# Substitutions in a nanobody against ethanolamine-phosphate cytidylyltransferase

Target sequence: MKTGITFSPFNHLHAGYVKMLEEAKKQCDYLIVGLQTNPHTDQNYKGLASQSLVERYIQLKACKYVDEIVPYITEQDLEDIMRSYQIDVRIIGEEYKGKDFTAKGYCLEKGIDIYYNKTKYTTKN

Starting nanobody: QLQLVESGGGLVQAGGSMRLSCAASRNIDNFLAGWHRQAPGKQRELVAKILLELTLYADSVKGRFTISRDNTKNTVYLQMNSLKVEDTAVYYCAAVDVTTGERYWGQGTQVTVSS

Structure prediction before any mutation:
Amino acid sequence: MKTGITFSPFNHLHAGYVKMLEEAKKQCDYLIVGLQTNPHTDQNYKGLASQSLVERYIQLKACKYVDEIVPYITEQDLEDIMRSYQIDVRIIGEEYKGKDFTAKGYCLEKGIDIYYNKTKYTTKN
Amino acid sequence: QLQLVESGGGLVQAGGSMRLSCAASRNIDNFLAGWHRQAPGKQRELVAKILLELTLYADSVKGRFTISRDNTKNTVYLQMNSLKVEDTAVYYCAAVDVTTGERYWGQGTQVTVSS
Repeated sequence: MKTGITFSPFNHLHAGYVKMLEEAKKQCDYLIVGLQTNPHTDQNYKGLASQSLVERYIQLKACKYVDEIVPYITEQDLEDIMRSYQIDVRIIGEEYKGKDFTAKGYCLEKGIDIYYNKTKYTTKN
Repeated sequence: QLQLVESGGGLVQAGGSMRLSCAASRNIDNFLAGWHRQAPGKQRELVAKILLELTLYADSVKGRFTISRDNTKNTVYLQMNSLKVEDTAVYYCAAVDVTTGERYWGQGTQVTVSS
């Protein structure tokens, strides 16, 4: 069984998020979603998700591509999750290609594949 | 400003059960609360977390350990069943404020599982 993981606030689970989760699920047999509860606390981001944690959880639980949902708040929480599960593929948006991101070094150290999610979606078009 | 005090640790035989308690000095409903553990010579690792109805378990304890909370007592519990020698560690309660991201730790309680 190949386990994949992806992390996001998943605020307002619109079609773009669903397509991104569909692409993520194609990379694994079991998809864990890390649900950020306060998405920028460690990075001093001032914005908060407009939906409550419960609302976002309900939306994600209804998505057929999502097998498990786990909460996190900080970058350290994200790192703890990566170390606590047997992860085969980390899925992250392609905008991070060539950039650093939380737990990238751990993925490289443990041989966890990094898949750069290619699904393009914009609400401006 | 938040104190966390663990209790319930001790010596137990493999296959046995033990319940850890973490008493908080004030209400922690809006905290991501949980347990970590550190065995000698190893890095501290996540065991379980709880926030509202959401729970998370490390793969090594899934199916054997259960995290729960009693909001009327500001207490988080870790029920540990089918204990293995590999579960021997100091267990730390942790809580992270959802709003600020500030993390608080208890002082730890020793769990020793004998074969």

The site on ethanolamine-phosphate cytidylyltransferase includes a largely nonpolar surface formed by Leu53, Tyr57, Val70, Pro71, Ile81 and Tyr85, which the nanobody covers mainly with CDR2. CDR3 lies by target Asn38 and Ile73, and basic binder residues pair with target Glu68 and Asp77. Numbering runs sequentially along each chain and follows no antibody scheme.

The structures and binding effects here, however plausible, are all computed and not measured.

## Trial 1: L51F

Binder Leu51, in CDR2, rests against target Thr37 and Leu53. With phenylalanine there, the variant is predicted to be a far worse binder than the starting design, which remains the running best. The variant cannot be placed reliably on the target, so no contacts explain the loss. The ring may be hard to accommodate in this particular sequence.

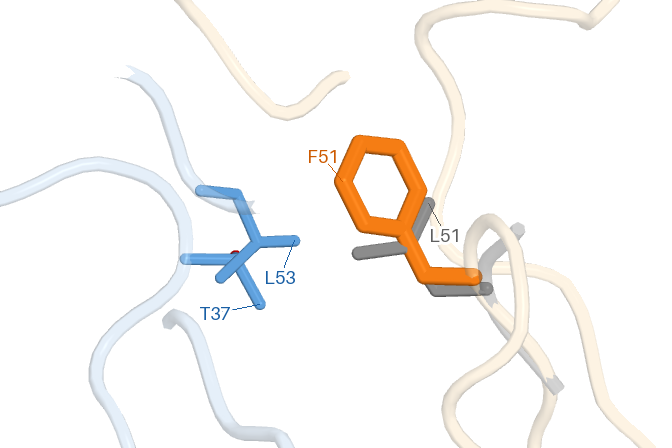
L51F beside target Thr37 and Leu53, with the old side chain gray, the new one orange and target residues blue. Each close-up shows one of several predicted models, with close polar atoms joined by dashes; some don't hold up in repeat predictions, and the text doesn't count them.

## Trial 2: V98A

Binder Val98, in CDR3, touches target Ile73 and hydrogen-bonds through its backbone to target Asn38. Summary for V98A: a large predicted improvement, and the new running best. Ala98 only grazes target Thr37, Asn38 and Ile73, so added contact does not explain the gain. Removing a branched side chain may relieve crowding where the loop meets the target.

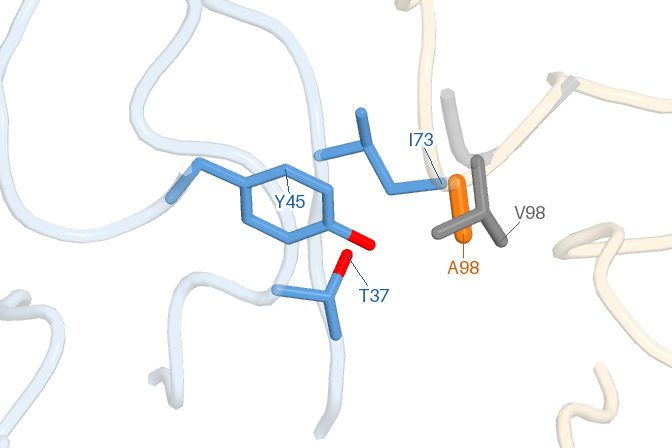
V98A with target Thr37, Tyr45 and Ile73.

## Trial 3: G101D and R103K

In CDR3, Gly101 brushes target Ile73 and Thr74, while Arg103 hydrogen-bonds to target Thr74 and forms a salt bridge with Asp77. The expected effect of G101D with R103K is much weaker binding, and both are dropped. No dependable bound structure emerges. The aspartate brings negative charge toward an acidic helix, and lysine has less hydrogen-bonding capacity than arginine, so either could be responsible.

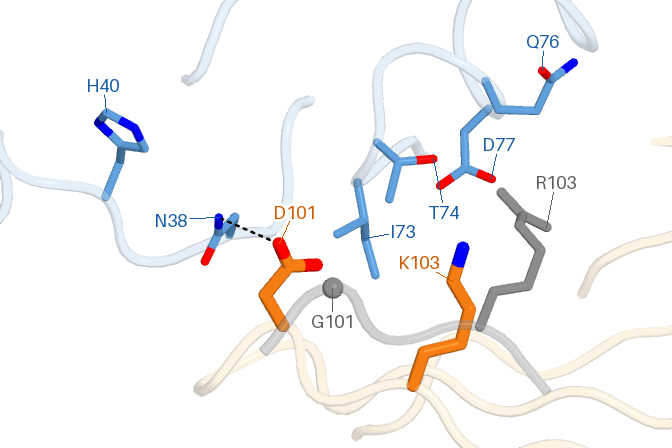
G101D and R103K with target Ile73, Thr74, Gln76 and Asp77.

## Trial 4: G101I

Isoleucine replaces binder Gly101, at the fringe of target Ile73 and Thr74. In a word, the prediction is neutral, and glycine stays. Ile101 leans on target Thr74, and the backbone of binder Ala98 gains a hydrogen bond to target Asn38. These contacts apparently add little, or are offset by the loss of glycine's flexibility.

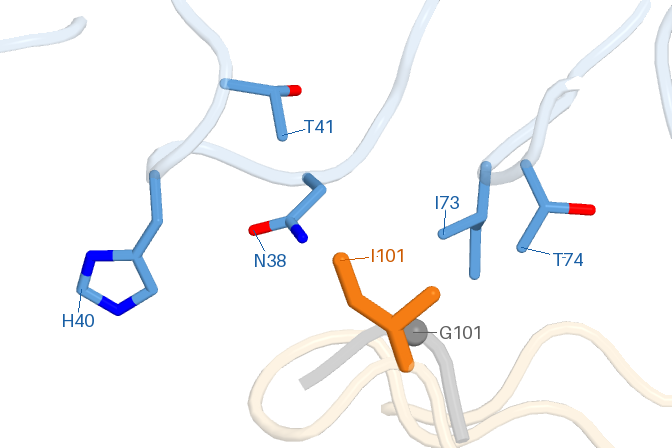
G101I with target Asn38, Ile73 and Thr74.

## Trial 5: E53F

Binder Glu53, in CDR2, has no lasting contact with the target. Set against the running best, E53F has better computed binding, and it is carried forward with V98A. Phe53 lies against target Val54 and Tyr57. The ring probably buries a nonpolar helix surface that a charged glutamate is poorly suited to cover.

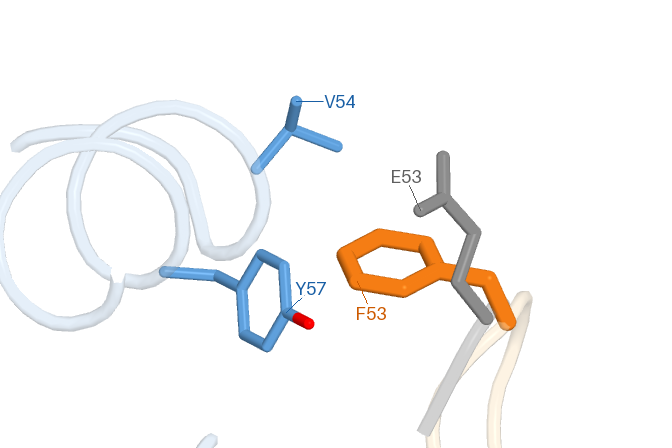
E53F with target Val54 and Tyr57.

## Trial 6: K49N and L51G

In CDR2, Lys49 forms a salt bridge with target Asp77, and Leu51 contacts target Thr37 and Leu53. K49N with L51G is predicted to be a major setback, and neither is kept. The variant finds no convincing position on the target. It gives up a positive charge and a nonpolar side chain at once, and this trial cannot separate their costs.

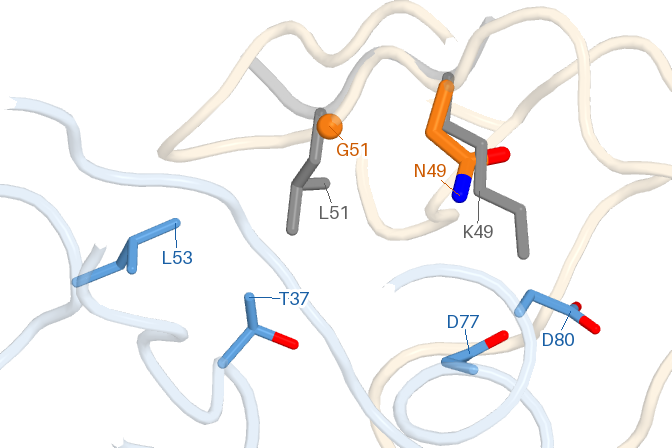
K49N and L51G laid onto the earlier design's pose, with target Thr37, Leu53, Asp77 and Asp80.

## Trial 7: L51F

Phenylalanine again replaces binder Leu51 beside target Thr37 and Leu53, now with Ala98 and Phe53 in the binder. The variant is modelled as about as good a binder as the running best, which keeps leucine. Phe51 retains both contacts and reaches target Pro71, while binder Leu56 loses Pro71 and binder Lys49 gains a salt bridge to target Asp80. The trade may simply balance. The contrast with trial 1 suggests that tolerance for this ring depends on the rest of the binder.

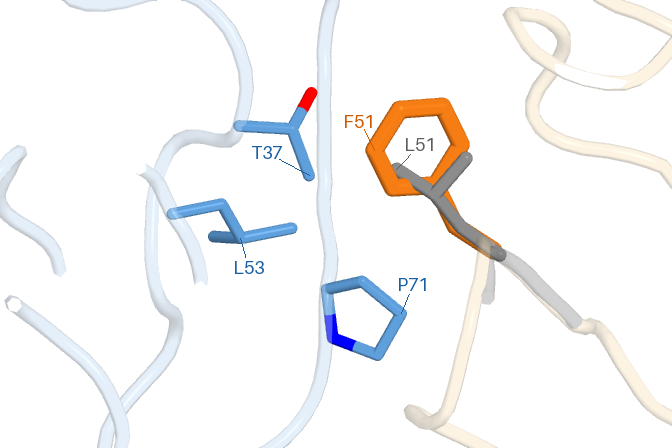
L51F with target Thr37, Leu53 and Pro71.

## Trial 8: G101P

Binder Gly101, in faint contact with target Ile73 and Thr74, becomes proline. Summary for G101P: a neutral change in predicted binding, and it is not adopted. Pro101 sits against target Thr74, as isoleucine does. Since even a rigid residue is tolerated, the loop seems not to depend on glycine here.

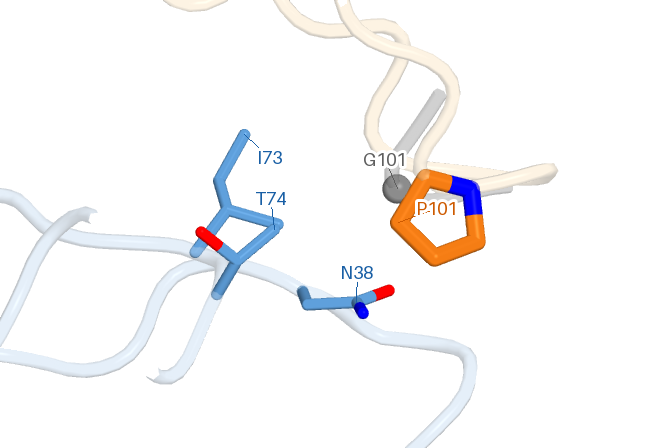
G101P with target Asn38, Ile73 and Thr74.

## Trial 9: L51G

This substitution removes the binder Leu51 side chain from target Thr37 and Leu53. The expected effect is weaker binding, so leucine remains. Gly51 holds no stable contact, and although binder Leu52 and Phe53 now meet target Leu53, they apparently do not compensate. The loss is milder than in trial 6, which suggests that K49N adds harm there.

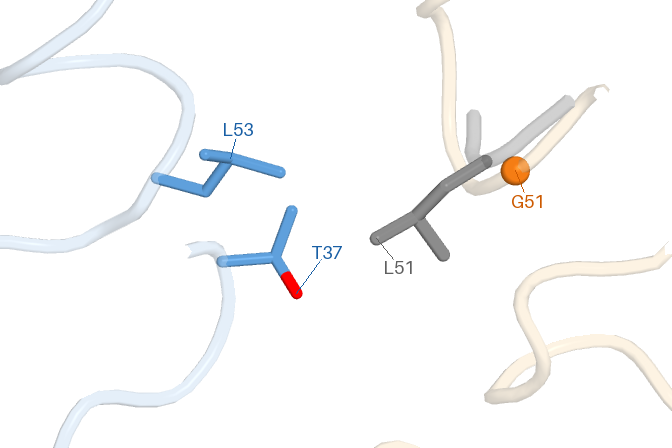
L51G with target Thr37 and Leu53.

## Trial 10: V96L and A98L

In the running best, binder Val96 contacts target Ile73, and the Ala98 backbone hydrogen-bonds to target Asn38. Both become leucine. In short, the prediction is much worse, and the pair is discarded. No trustworthy complex is available to inspect. Extra bulk may crowd CDR3 off the target, though neither leucine can be blamed individually.

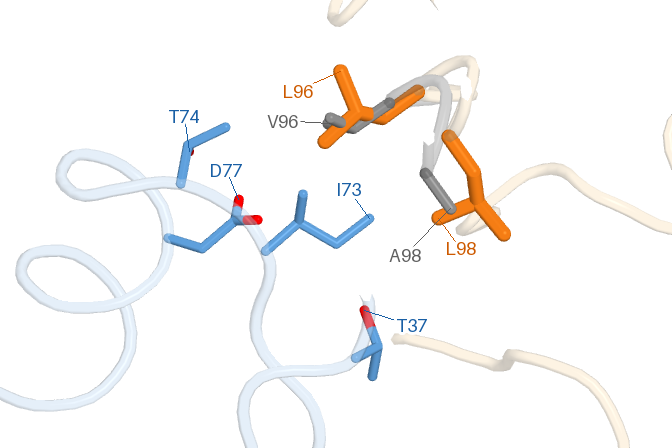
V96L and A98L with target Thr37, Ile73, Thr74 and Asp77.

## Trial 11: L51F and V96T

Binder Leu51 touches target Thr37 and Leu53, and binder Val96 touches target Ile73. Compared with the running best, L51F with V96T has better computed binding, and both are carried forward.

Phe51 adds target Pro71, and Thr96 keeps Ile73. Binder Leu32 now meets target Asp77, and binder Phe53 reaches target Leu53. Binder Arg103 exchanges its hydrogen bond to target Thr74 for a salt bridge with Asp80, while binder His36 loses its hydrogen bond to that aspartate. L51F alone is neutral on this background, which points to V96T or to the combination. Threonine is close to valine in shape, and its hydroxyl may suit the nearby polar surface.

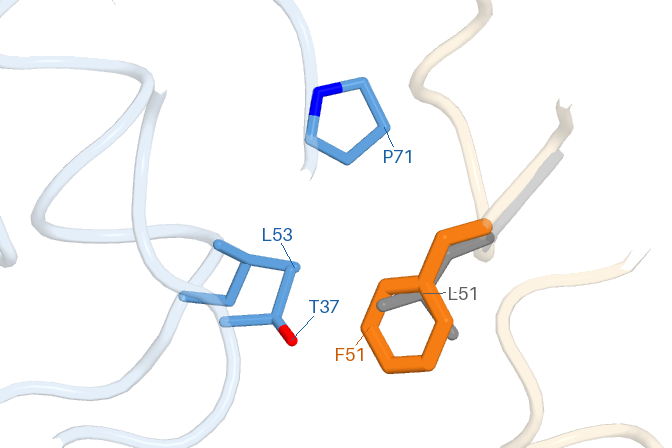
L51F with target Thr37, Leu53 and Pro71.

## Trial 12: F53A

Binder Phe53 covers target Leu53, Val54 and Tyr57. F53A is predicted to be a large setback, so the ring stays. Ala53 makes no persistent contact. Binder Leu54 also loses target Leu53 and binder Leu32 loses target Asp77, although binder Lys49 gains a salt bridge to that aspartate. This suggests that the benefit of E53F comes from the ring's packing, beyond any effect of removing a charge.

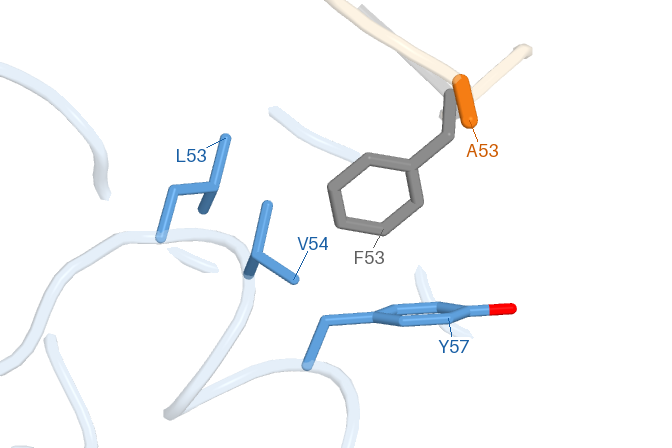
F53A with target Leu53, Val54 and Tyr57.

## Trial 13: Y57I and A58T

In CDR2, binder Tyr57 hydrogen-bonds through its backbone to target Tyr85, and binder Ala58 rests on target Ser84. The variant with Y57I and A58T is predicted to bind less well than the running best and is set aside. Ile57 only skims Tyr85, Thr58 keeps Ser84, and binder Lys49 gains salt bridges to target Asp77 and Asp80. Either branched residue might shift the backbone enough to break the hydrogen bond.

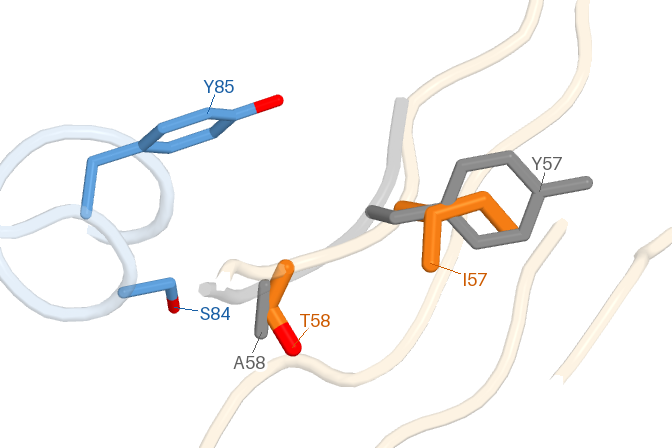
Y57I and A58T with target Ser84 and Tyr85.

## Trial 14: T99N

Binder Thr99, in CDR3, scarcely reaches target Asn38. Summary for T99N: no real change in predicted binding, and threonine is retained. Asn99 makes the same glancing contact, so the choice between these small polar side chains probably matters little.

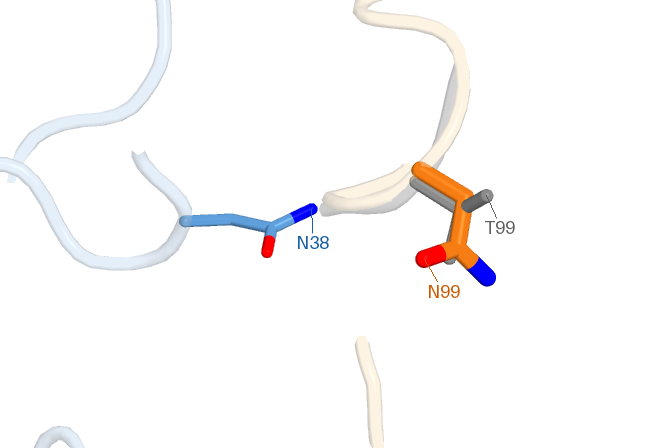
T99N with target Asn38.

## Trial 15: A98R

Binder Ala98 sits against target Ile73, with its backbone hydrogen-bonded to target Asn38. Binding is expected to weaken with A98R, and alanine stays. Arg98 contacts target Thr37 and Ile73 and hydrogen-bonds to the Thr37 backbone, while binder Lys49 gains a salt bridge to target Asp77. However, binder Leu32, Phe51 and Phe53 lose target Asp77, Pro71 and Leu53, respectively. Making room for arginine seems to loosen packing elsewhere.

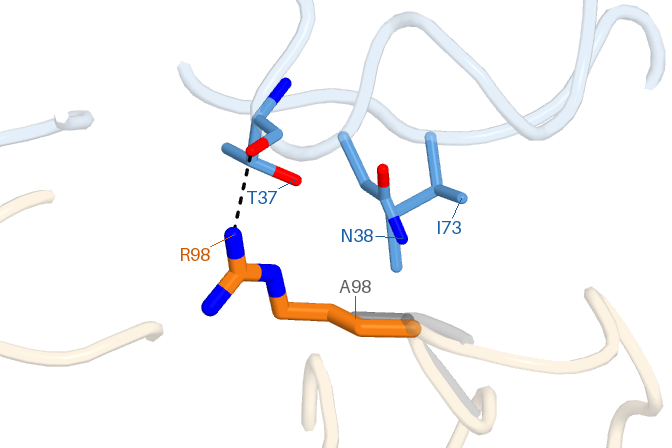
A98R with target Thr37, Asn38 and Ile73.

## Trial 16: T96W and G101Y

Binder Thr96 lies on target Ile73, and binder Gly101 grazes target Thr74. Put briefly, the prediction for T96W with G101Y is much worse, and neither is kept. Trp96 hardly engages target Ile73 or Asp77, while Tyr101 reaches target His40 and Thr41. Binder Lys49 gains a salt bridge to Asp77, but binder Leu32, Phe53 and Ala58 lose target Asp77, Leu53 and Ser84, respectively. Tryptophan may be too large for its position, though the tyrosine could also contribute.

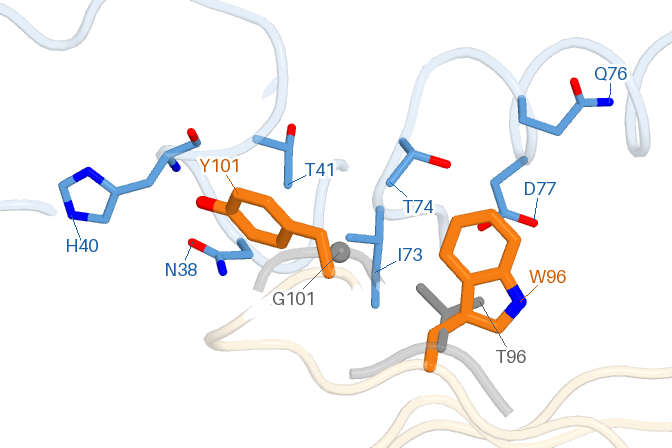
T96W and G101Y with target His40, Thr41, Ile73, Thr74 and Asp77.

## The resulting design

The overall best design comes from trial 11 and carries L51F, E53F, V96T and V98A. It is predicted to bind far better than the starting nanobody, and its interface is modelled with confidence.

Final sequence: QLQLVESGGGLVQAGGSMRLSCAASRNIDNFLAGWHRQAPGKQRELVAKIFLFLTLYADSVKGRFTISRDNTKNTVYLQMNSLKVEDTAVYYCAATDATTGERYWGQGTQVTVSS

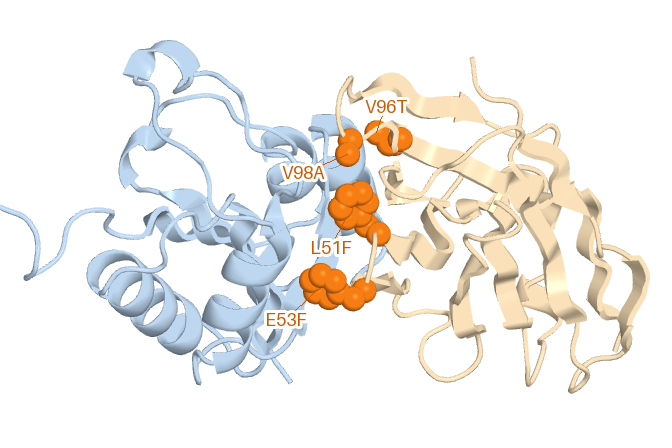
The whole final complex, with the target pale blue, the binder pale orange and the side chains that differ from the start as orange spheres.

## What this target wants from a binder

The predictions favor a hydrophobic CDR2. The clearest case is phenylalanine at binder position 53, covering target Leu53, Val54 and Tyr57. Binder position 51 needs a substantial nonpolar side chain, either leucine or, in a suitable background, phenylalanine. Binder Leu32, Leu46, Leu54 and Leu56 supply further packing, though none is varied here.

In CDR3, the predictions favor compact residues beside target Ile73: alanine at position 98 and, alongside Phe51, threonine at 96. Positions 99 and 101 tolerate the single substitutions tried but gain nothing from them.

The favored design also pairs binder Arg103 with target Asp77 and Asp80, and binder Lys62 with target Glu68. Binder Tyr57 and Asp59 hydrogen-bond to the target stretch from Ser84 to Gln86. Binder Lys49, Tyr57, Ala58 and Arg103 are safest left alone, although that evidence comes only from paired substitutions.

The predictions argue against stripping the side chains at binder positions 51 and 53, against bulk at 98, and probably against bulk at 96. A new contact or salt bridge is not enough by itself, since several variants gain one while losing contacts elsewhere and are predicted to bind less well.